Interviewer: The target is the platelet-activating factor acetylhydrolase IB subunit from Alteromonadaceae: MRLFTRLSFLMAIAVYCCDILAHAQSAQESLTAMSPAPLTENFAKPWWIPRHQQKLDDIKTRADEIKLVFIGDSITHAWENRGKQEWATHFAPRGALNLGFNGDRTENVLWRIEHGELDGLSPELVVLMIGTNNTGHRQDPPAHTAAGITAIVDEIHERLPDSHILLHAILPRGKTADSPLRQLNTQVNQLIEPLAERPHVSWLDVSSLFMTDDGRIERTVMSDFLHPNAEQYSVWAEALEPHISRLMSPLHDGD

The starting nanobody is: DVQLVESGGGLVQPGGSLRLSCAASGRTSSLYFMGWFRQAPGKEREFIGAISLGLGRKYYAVSEKGRFTISRDNSKNTLYLQMNSLRPEDTAVYYCAAMSFPYDPDDEEVYDYWGQGTLVTVSS

A model of the two together, with the target as the first chain:
């Protein structure tokens, strides 16, 4: 009896210690996606901080005019090149500011928010799409990316309590529904969709615009199965317009 | 630049096993994925599987049924493909590939670097 008690106690300690170690490792991994950090990869070193500073200067100059803010990565950044005409037509008249930065992950957005990219603003609407680089760069577990996105939503609301957040589903990627990184993005979207139960958050998923009925992405939509082609920005802008219009005050002719 | 050299191909009997190696050299710190592809005579090149170079996550083609295992020796910059229970249908040229941008690992067109291939023949 006492020998069985010792063995059971040692087994219980070993299981408890393993659970502690697994919990600590999982917590550390989640902390990366939630821990504000600049984007320091070599491709970003020449421009990432300069772009951040330019956006801070824009904010200082235009704070009273900025009513619409887009936050994201390269796909959001490309509203300034591939989507430039659509931006001028649909979003610039609403006082839009583009805070898309090529290569950004959730922690990089958190860093930019922490370092002034929302300071002095009173936008009506913030459009947030982020996480595909957590998937692509590190293949983060979906729960970790979702935790990073949740932290961003929390930070936006804390700093901008009167702003509404349009939480945009991460776009599909990969050639087919079986593509591994597609599946990670799909799982992240499933985890973050419930954030729209908050009164200041709405959910938008326009993934069907990028895929065939059987889940394939054609190269005419995304030539690299990640970044929308310029023509797709027109399709995307038209899909965004009614949702942005519903969530913002009407435009005034002749202002 | 990155260079990839496959080795370990050859003739093997049905039911046998073979281990392919891919030695990577050059600017390997810029790579996101390394993968294995194969091309049987008269067929399109097909994805077998890939490993991420950060956390070592492994991805296999849906058609693979657990006979093939990808692994990497971090200290040697070497990618391996362990092939078990080989069948005549596995006869192909096997290619090692790598990509320097974080695209999806199952699309051959996004891989920047390719080895010359190693022939595996599984006798009838």

Designer: All the structures and binding effects here are computed, with none measured experimentally.

Interviewer: The first trial is Y103->F, numbering sequentially along each chain. This tyrosine in the binder's CDR3 hydrogen-bonds to target D224 and rests against D224 and L226. Would the mutation disrupt binding?

Designer: Yes, predicted binding is weaker. Phenylalanine keeps the packing but loses the hydrogen bond, and binder Y59 loses contact with target Q139. The hydroxyl probably helps secure the ring beside the aspartate.

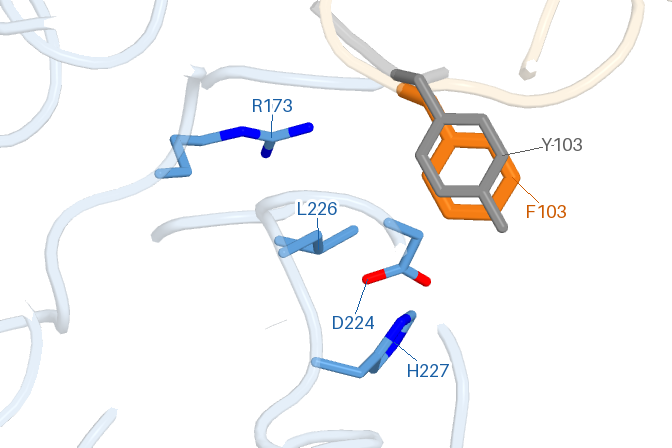
Y103->F near target D224 and L226, with the old side chain gray, the new one orange and target residues blue. Dashes in these pictures mark polar contacts in a single prediction; the text follows the consensus of the predictions, so the two can differ.

Interviewer: In CDR2, R57 hydrogen-bonds to the backbone of target Q139. Does R57->S make a stronger binder, a weaker binder, or no change?

Designer: A weaker binder, as modelled. Serine only grazes Q139, and is probably too short to replace arginine's bond.

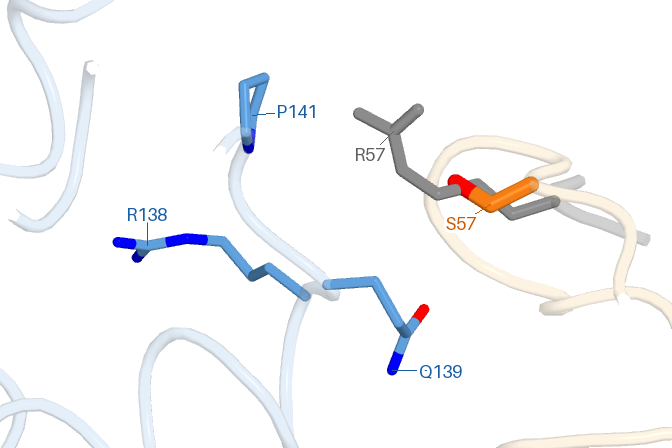
R57->S beside target R138, Q139 and P141.

Interviewer: Y103->D replaces the tyrosine lying against target D224 and L226. Is it expected to enhance or reduce affinity?

Designer: It is expected to reduce it greatly. No reliable bound arrangement emerges, so there are no new contacts to read. Removing the ring and bringing a negative charge toward D224 could both contribute.

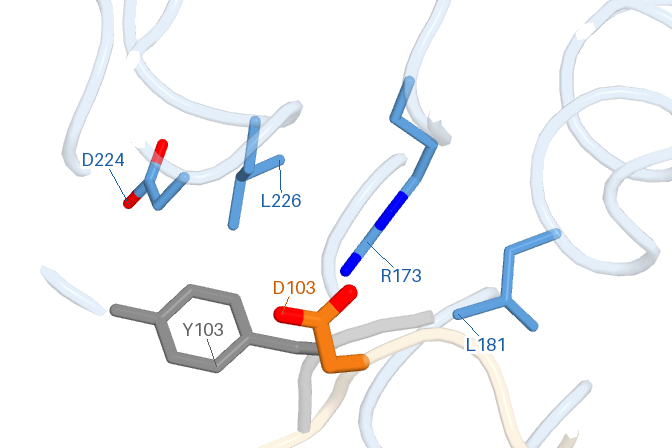
Y103->D with target R173, D224 and L226.

Interviewer: R57->F + P102->N changes the arginine bonded to target Q139 and a CDR3 proline. That proline sits against target G136 and H137, and its backbone hydrogen-bonds to R173. Is this a gain in affinity?

Designer: No, predicted affinity falls sharply, and the binder's placement becomes uncertain. Phenylalanine cannot make arginine's hydrogen bond, and asparagine may loosen the loop, but their effects cannot be separated here.

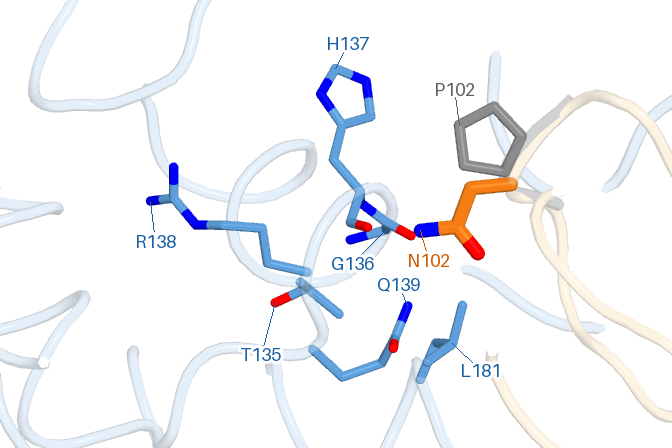
P102->N laid onto the earlier design's pose, near target G136 and H137.

Interviewer: L55 in CDR2 only brushes target R138. What is the expected outcome of L55->S?

Designer: Probably improved binding. Serine forms a hydrogen bond to target Q139, so a small polar group seems to suit this spot better than a mostly idle hydrophobic one. This variant replaces the start as the working design.

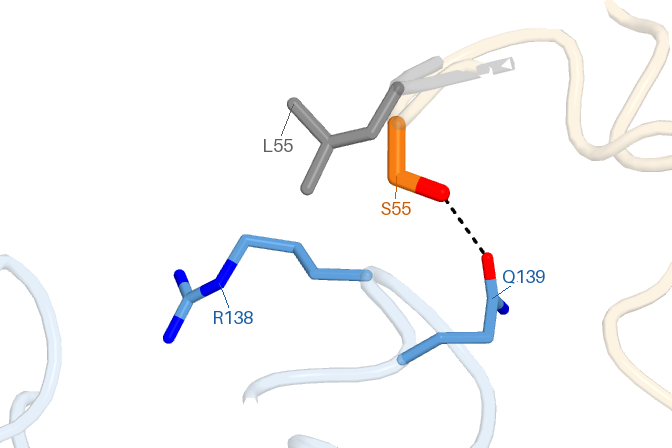
L55->S beside target R138 and Q139.

Interviewer: Consider R57->G + D106->Y. The arginine bonds to the backbone of target Q139, while D106 in CDR3 hydrogen-bonds to target S179 and contacts S179 and P180. Would the pair disrupt binding?

Designer: Yes, severely in the prediction, which yields no trustworthy complex. Glycine removes the arginine's reach, and tyrosine may be too bulky beside S179 and P180. Either or both could be responsible.

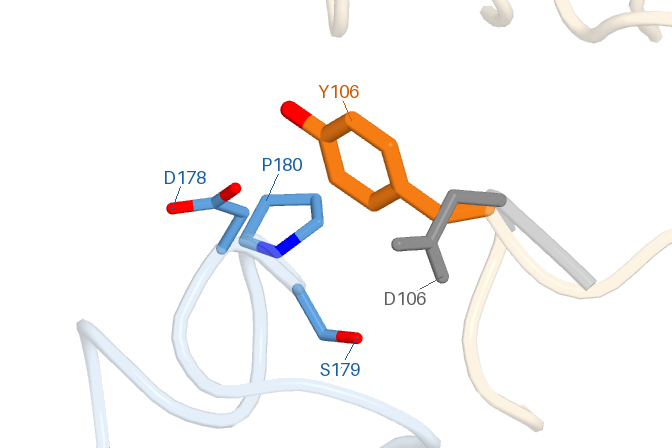
D106->Y laid onto the earlier design's pose, near target D178, S179 and P180.

Interviewer: D104 in CDR3 nestles among target R173, G174 and L181, with a salt bridge to R173 and a hydrogen bond to the G174 backbone. How would you sort D104->E: stronger, weaker or unchanged?

Designer: Much weaker, by prediction. Glutamate keeps the salt bridge and still touches G174 and L181, but the backbone hydrogen bond goes. Binder Y59 and D106 also lose their packing against target Q139 and S179, respectively. With the charge preserved, the extra length is the likely problem.

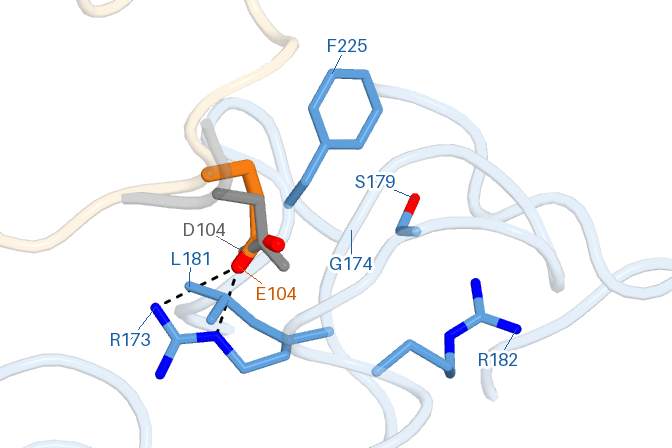
D104->E among target R173, G174 and L181.

Interviewer: P102->D replaces the proline that lies against target G136 and H137 and bonds through its backbone to R173. Should that enhance or reduce affinity?

Designer: A large reduction is expected, with no dependable binding geometry. Proline probably supplies both a snug fit and a backbone restraint, which a more flexible, charged aspartate would lack.

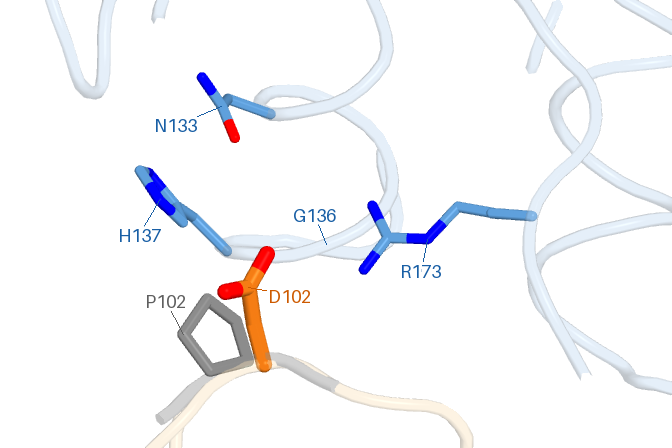
P102->D near target G136, H137 and R173.

Interviewer: Y103->D comes up again, now with S55 present. In this working design, the tyrosine contacts target D224 and L226 without the hydrogen bond. Is the mutation a gain in affinity here?

Designer: No, computed affinity again drops steeply, and the complex is poorly defined. Since this tyrosine has only packing to lose, the ring itself probably matters, though repulsion from D224 may add to the cost.

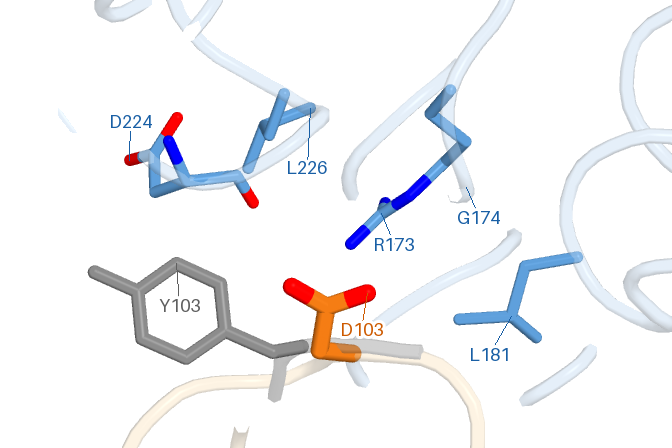
Y103->D with target G174, L181, D224 and L226.

Interviewer: Y32 in CDR1 leans on target H137, and binder D104 holds its bonds to target R173 and G174. What do you expect from Y32->S + D104->L?

Designer: Probably greatly diminished binding. The binder cannot be placed with confidence. Serine removes an aromatic surface and leucine cannot make aspartate's polar bonds, but this trial does not show what Y32 is worth alone.

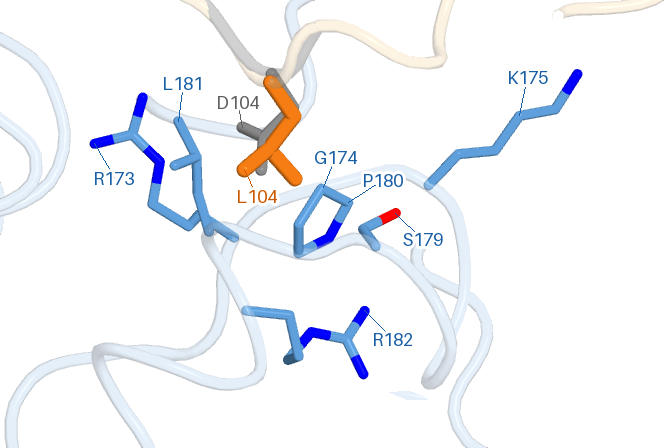
D104->L laid onto the earlier design's pose, among target R173, G174 and L181.

Interviewer: V110 in CDR3 has no consistent contact with the target. Would V110->F disrupt binding?

Designer: No, it enhances predicted binding and joins the working design. The ring reaches target D224 and F225. Meanwhile, binder Y59 loses contact with target Q139, and binder D104 gives up its packing and salt bridge with target R173. The added aromatic packing apparently outweighs those losses.

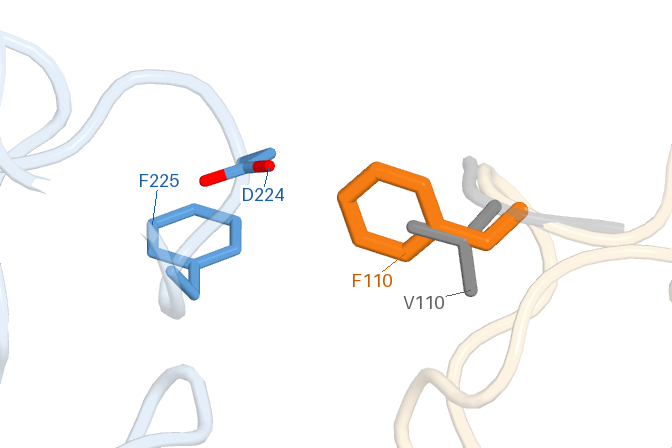
V110->F beside target D224 and F225.

Interviewer: E108->D + F110->L shortens a CDR3 glutamate that has no lasting target contact and replaces the ring on target D224 and F225. Is that expected to be enhancing or reducing?

Designer: It is expected to reduce affinity. D108 also finds no stable partner, and leucine touches D224 but misses F225. Binder D104 regains its salt bridge to target R173 and its contacts with G174, without making up the difference. Losing F225 is a plausible cause, although the two mutations are not separated.

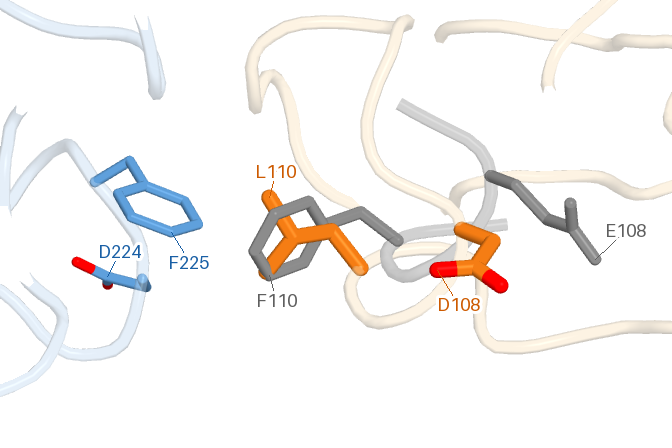
E108->D + F110->L with target D224 and F225.

Interviewer: In the working design, D104 now rests against target L181 and hydrogen-bonds to its backbone. Is D104->F a gain-of-affinity mutation?

Designer: No, predicted affinity is far lower, and no convincing bound structure appears. Phenylalanine's side chain cannot accept that hydrogen bond, and it probably crowds a site suited to a short polar group.

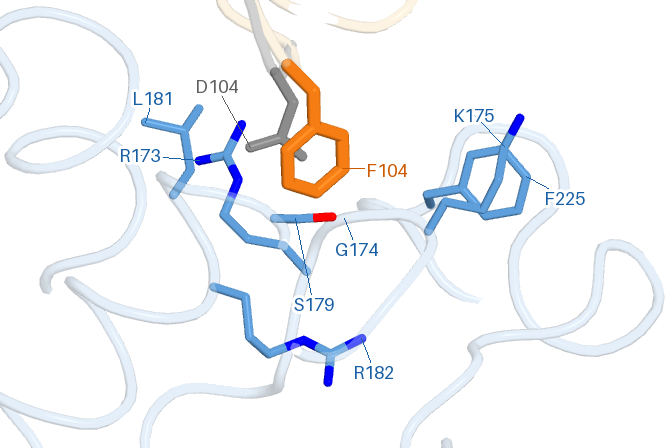
D104->F laid onto the earlier design's pose, near target R173, G174 and L181.

Interviewer: D104->E + F110->L changes both the aspartate bonded to target L181 and the ring against target D224 and F225. What is the expected outcome?

Designer: Probably much poorer binding. Glutamate makes a salt bridge to target R173 and touches G174 and L181, but lacks a backbone hydrogen bond. Leucine retains only D224. Both may contribute, and the result fits the earlier sign that a salt bridge cannot replace aspartate's fit.

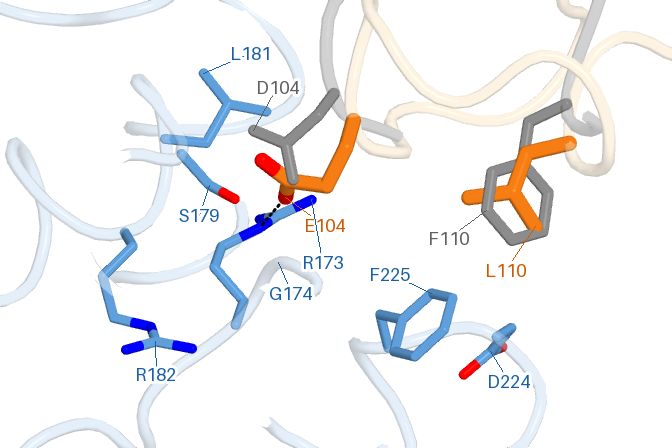
D104->E + F110->L with target R173, G174, L181, D224 and F225.

Interviewer: S52 in CDR2 hydrogen-bonds to target Q139, and binder F110 still lies against target D224 and F225. What should happen with S52->R + F110->R?

Designer: Predicted binding is greatly diminished, leaving the binder without a well-defined position. Arginine may be too large to stand in for the serine, and at 110 it sacrifices the ring. Neither can be blamed alone.

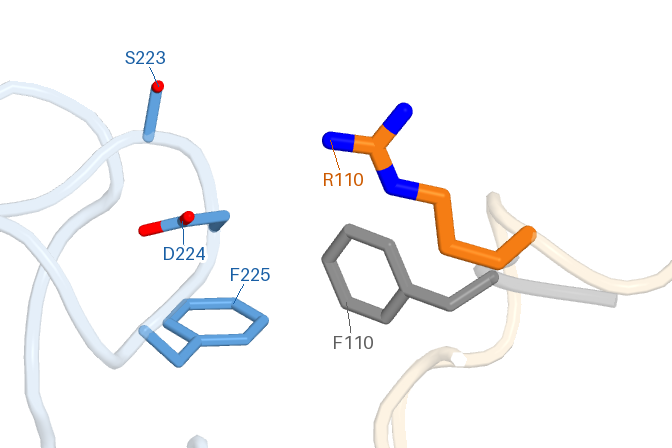
F110->R near target S223, D224 and F225.

Interviewer: Take G54->H + F101->K. G54 in CDR2 just skims target H137. F101 in CDR3 touches target H227 in the starting design, but has no regular partner in the working design. Would the pair disrupt binding?

Designer: No, modelled binding improves, and both mutations enter the working design. Histidine makes only glancing contact with target H137 and R138, and lysine has no persistent contact. The contacts do not explain the gain, and neither mutation can take the credit alone.

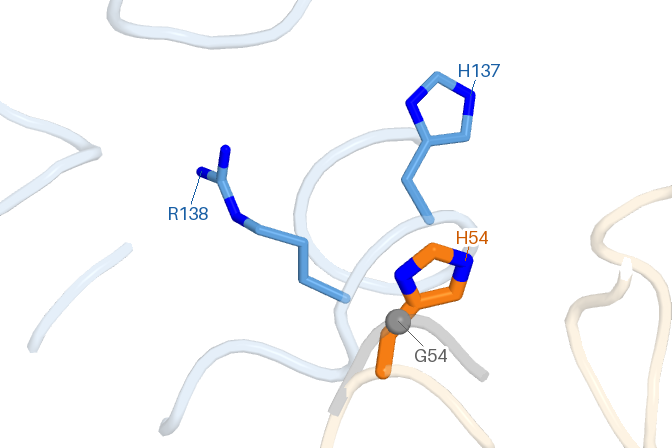
G54->H beside target H137 and R138.

Interviewer: Binder P102 still fits against target G136 and H137, with its backbone bonded to R173. Where does P102->Y belong: stronger, weaker or unchanged?

Designer: Far weaker, as predicted. Tyrosine keeps only the H137 contact. Binder D104 loses its hydrogen bond to target L181, and binder P105 slips off target P180. New hydrogen bonds run from binder Y32 to target G136 and Q139, and from binder H54 to target H137, but they do not compensate. This suggests that proline also positions its CDR3 neighbours.

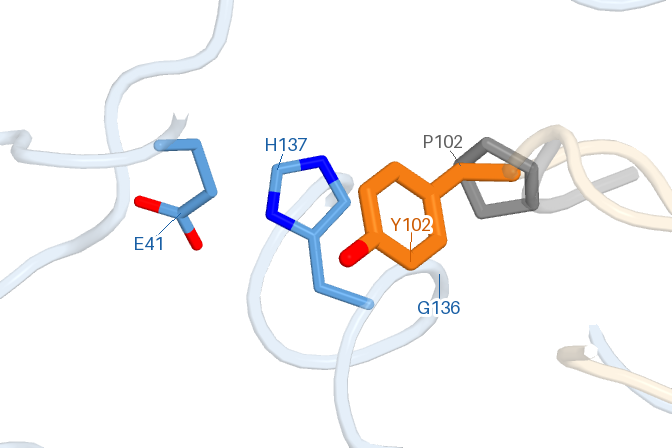
P102->Y near target E41, G136 and H137.

Interviewer: Which design ranks best overall?

Designer: The one carrying G54->H + L55->S + F101->K + V110->F. Its predicted binding is far better than the start's, and its interface is modelled with confidence. Its sequence is: DVQLVESGGGLVQPGGSLRLSCAASGRTSSLYFMGWFRQAPGKEREFIGAISLHSGRKYYAVSEKGRFTISRDNSKNTLYLQMNSLRPEDTAVYYCAAMSKPYDPDDEEFYDYWGQGTLVTVSS

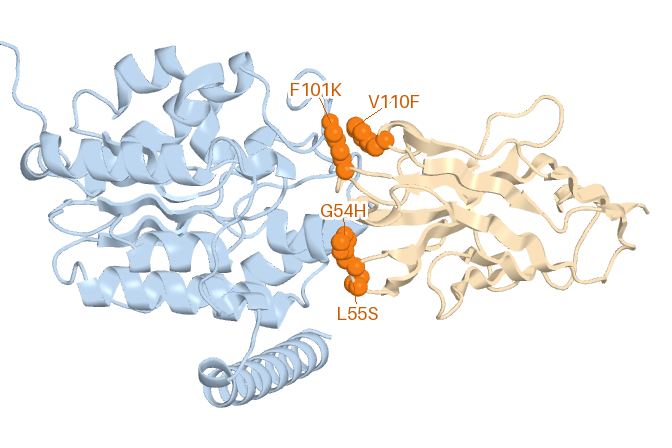
The whole final complex, with the target pale blue, the binder pale orange and side chains that differ from the start as orange spheres.

Interviewer: What does this target want from a binder?

Designer: The predictions favor a closely fitted CDR3. That means proline at 102 against target G136 and H137, tyrosine at 103 offering a ring and hydroxyl at target D224 and L226, and a short aspartate at 104 that can hydrogen-bond to the target backbone. Phenylalanine at 110 extends the interface to target F225.

Around that core, the best design has small hydroxyl groups, S52 and S55, bonded to target Q139. Binder Y32 and F33 rest on target H137 and Q139, while binder Y59, P105 and D106 gather at target P180. Binder D107 and E109 form salt bridges with target K175 and R219, though neither acid is varied here. H54 and K101 are supported only as a pair. R57 seems worth keeping, given the serine result, even though it has no firm contact in the final model.

The predictions argue against replacing the proline at 102, removing the hydroxyl or ring at 103, or enlarging 104, even with its charge intact. They favor leaving those three alone and adding contacts from positions that have few, using a small polar group near target Q139 and an aromatic ring near target F225.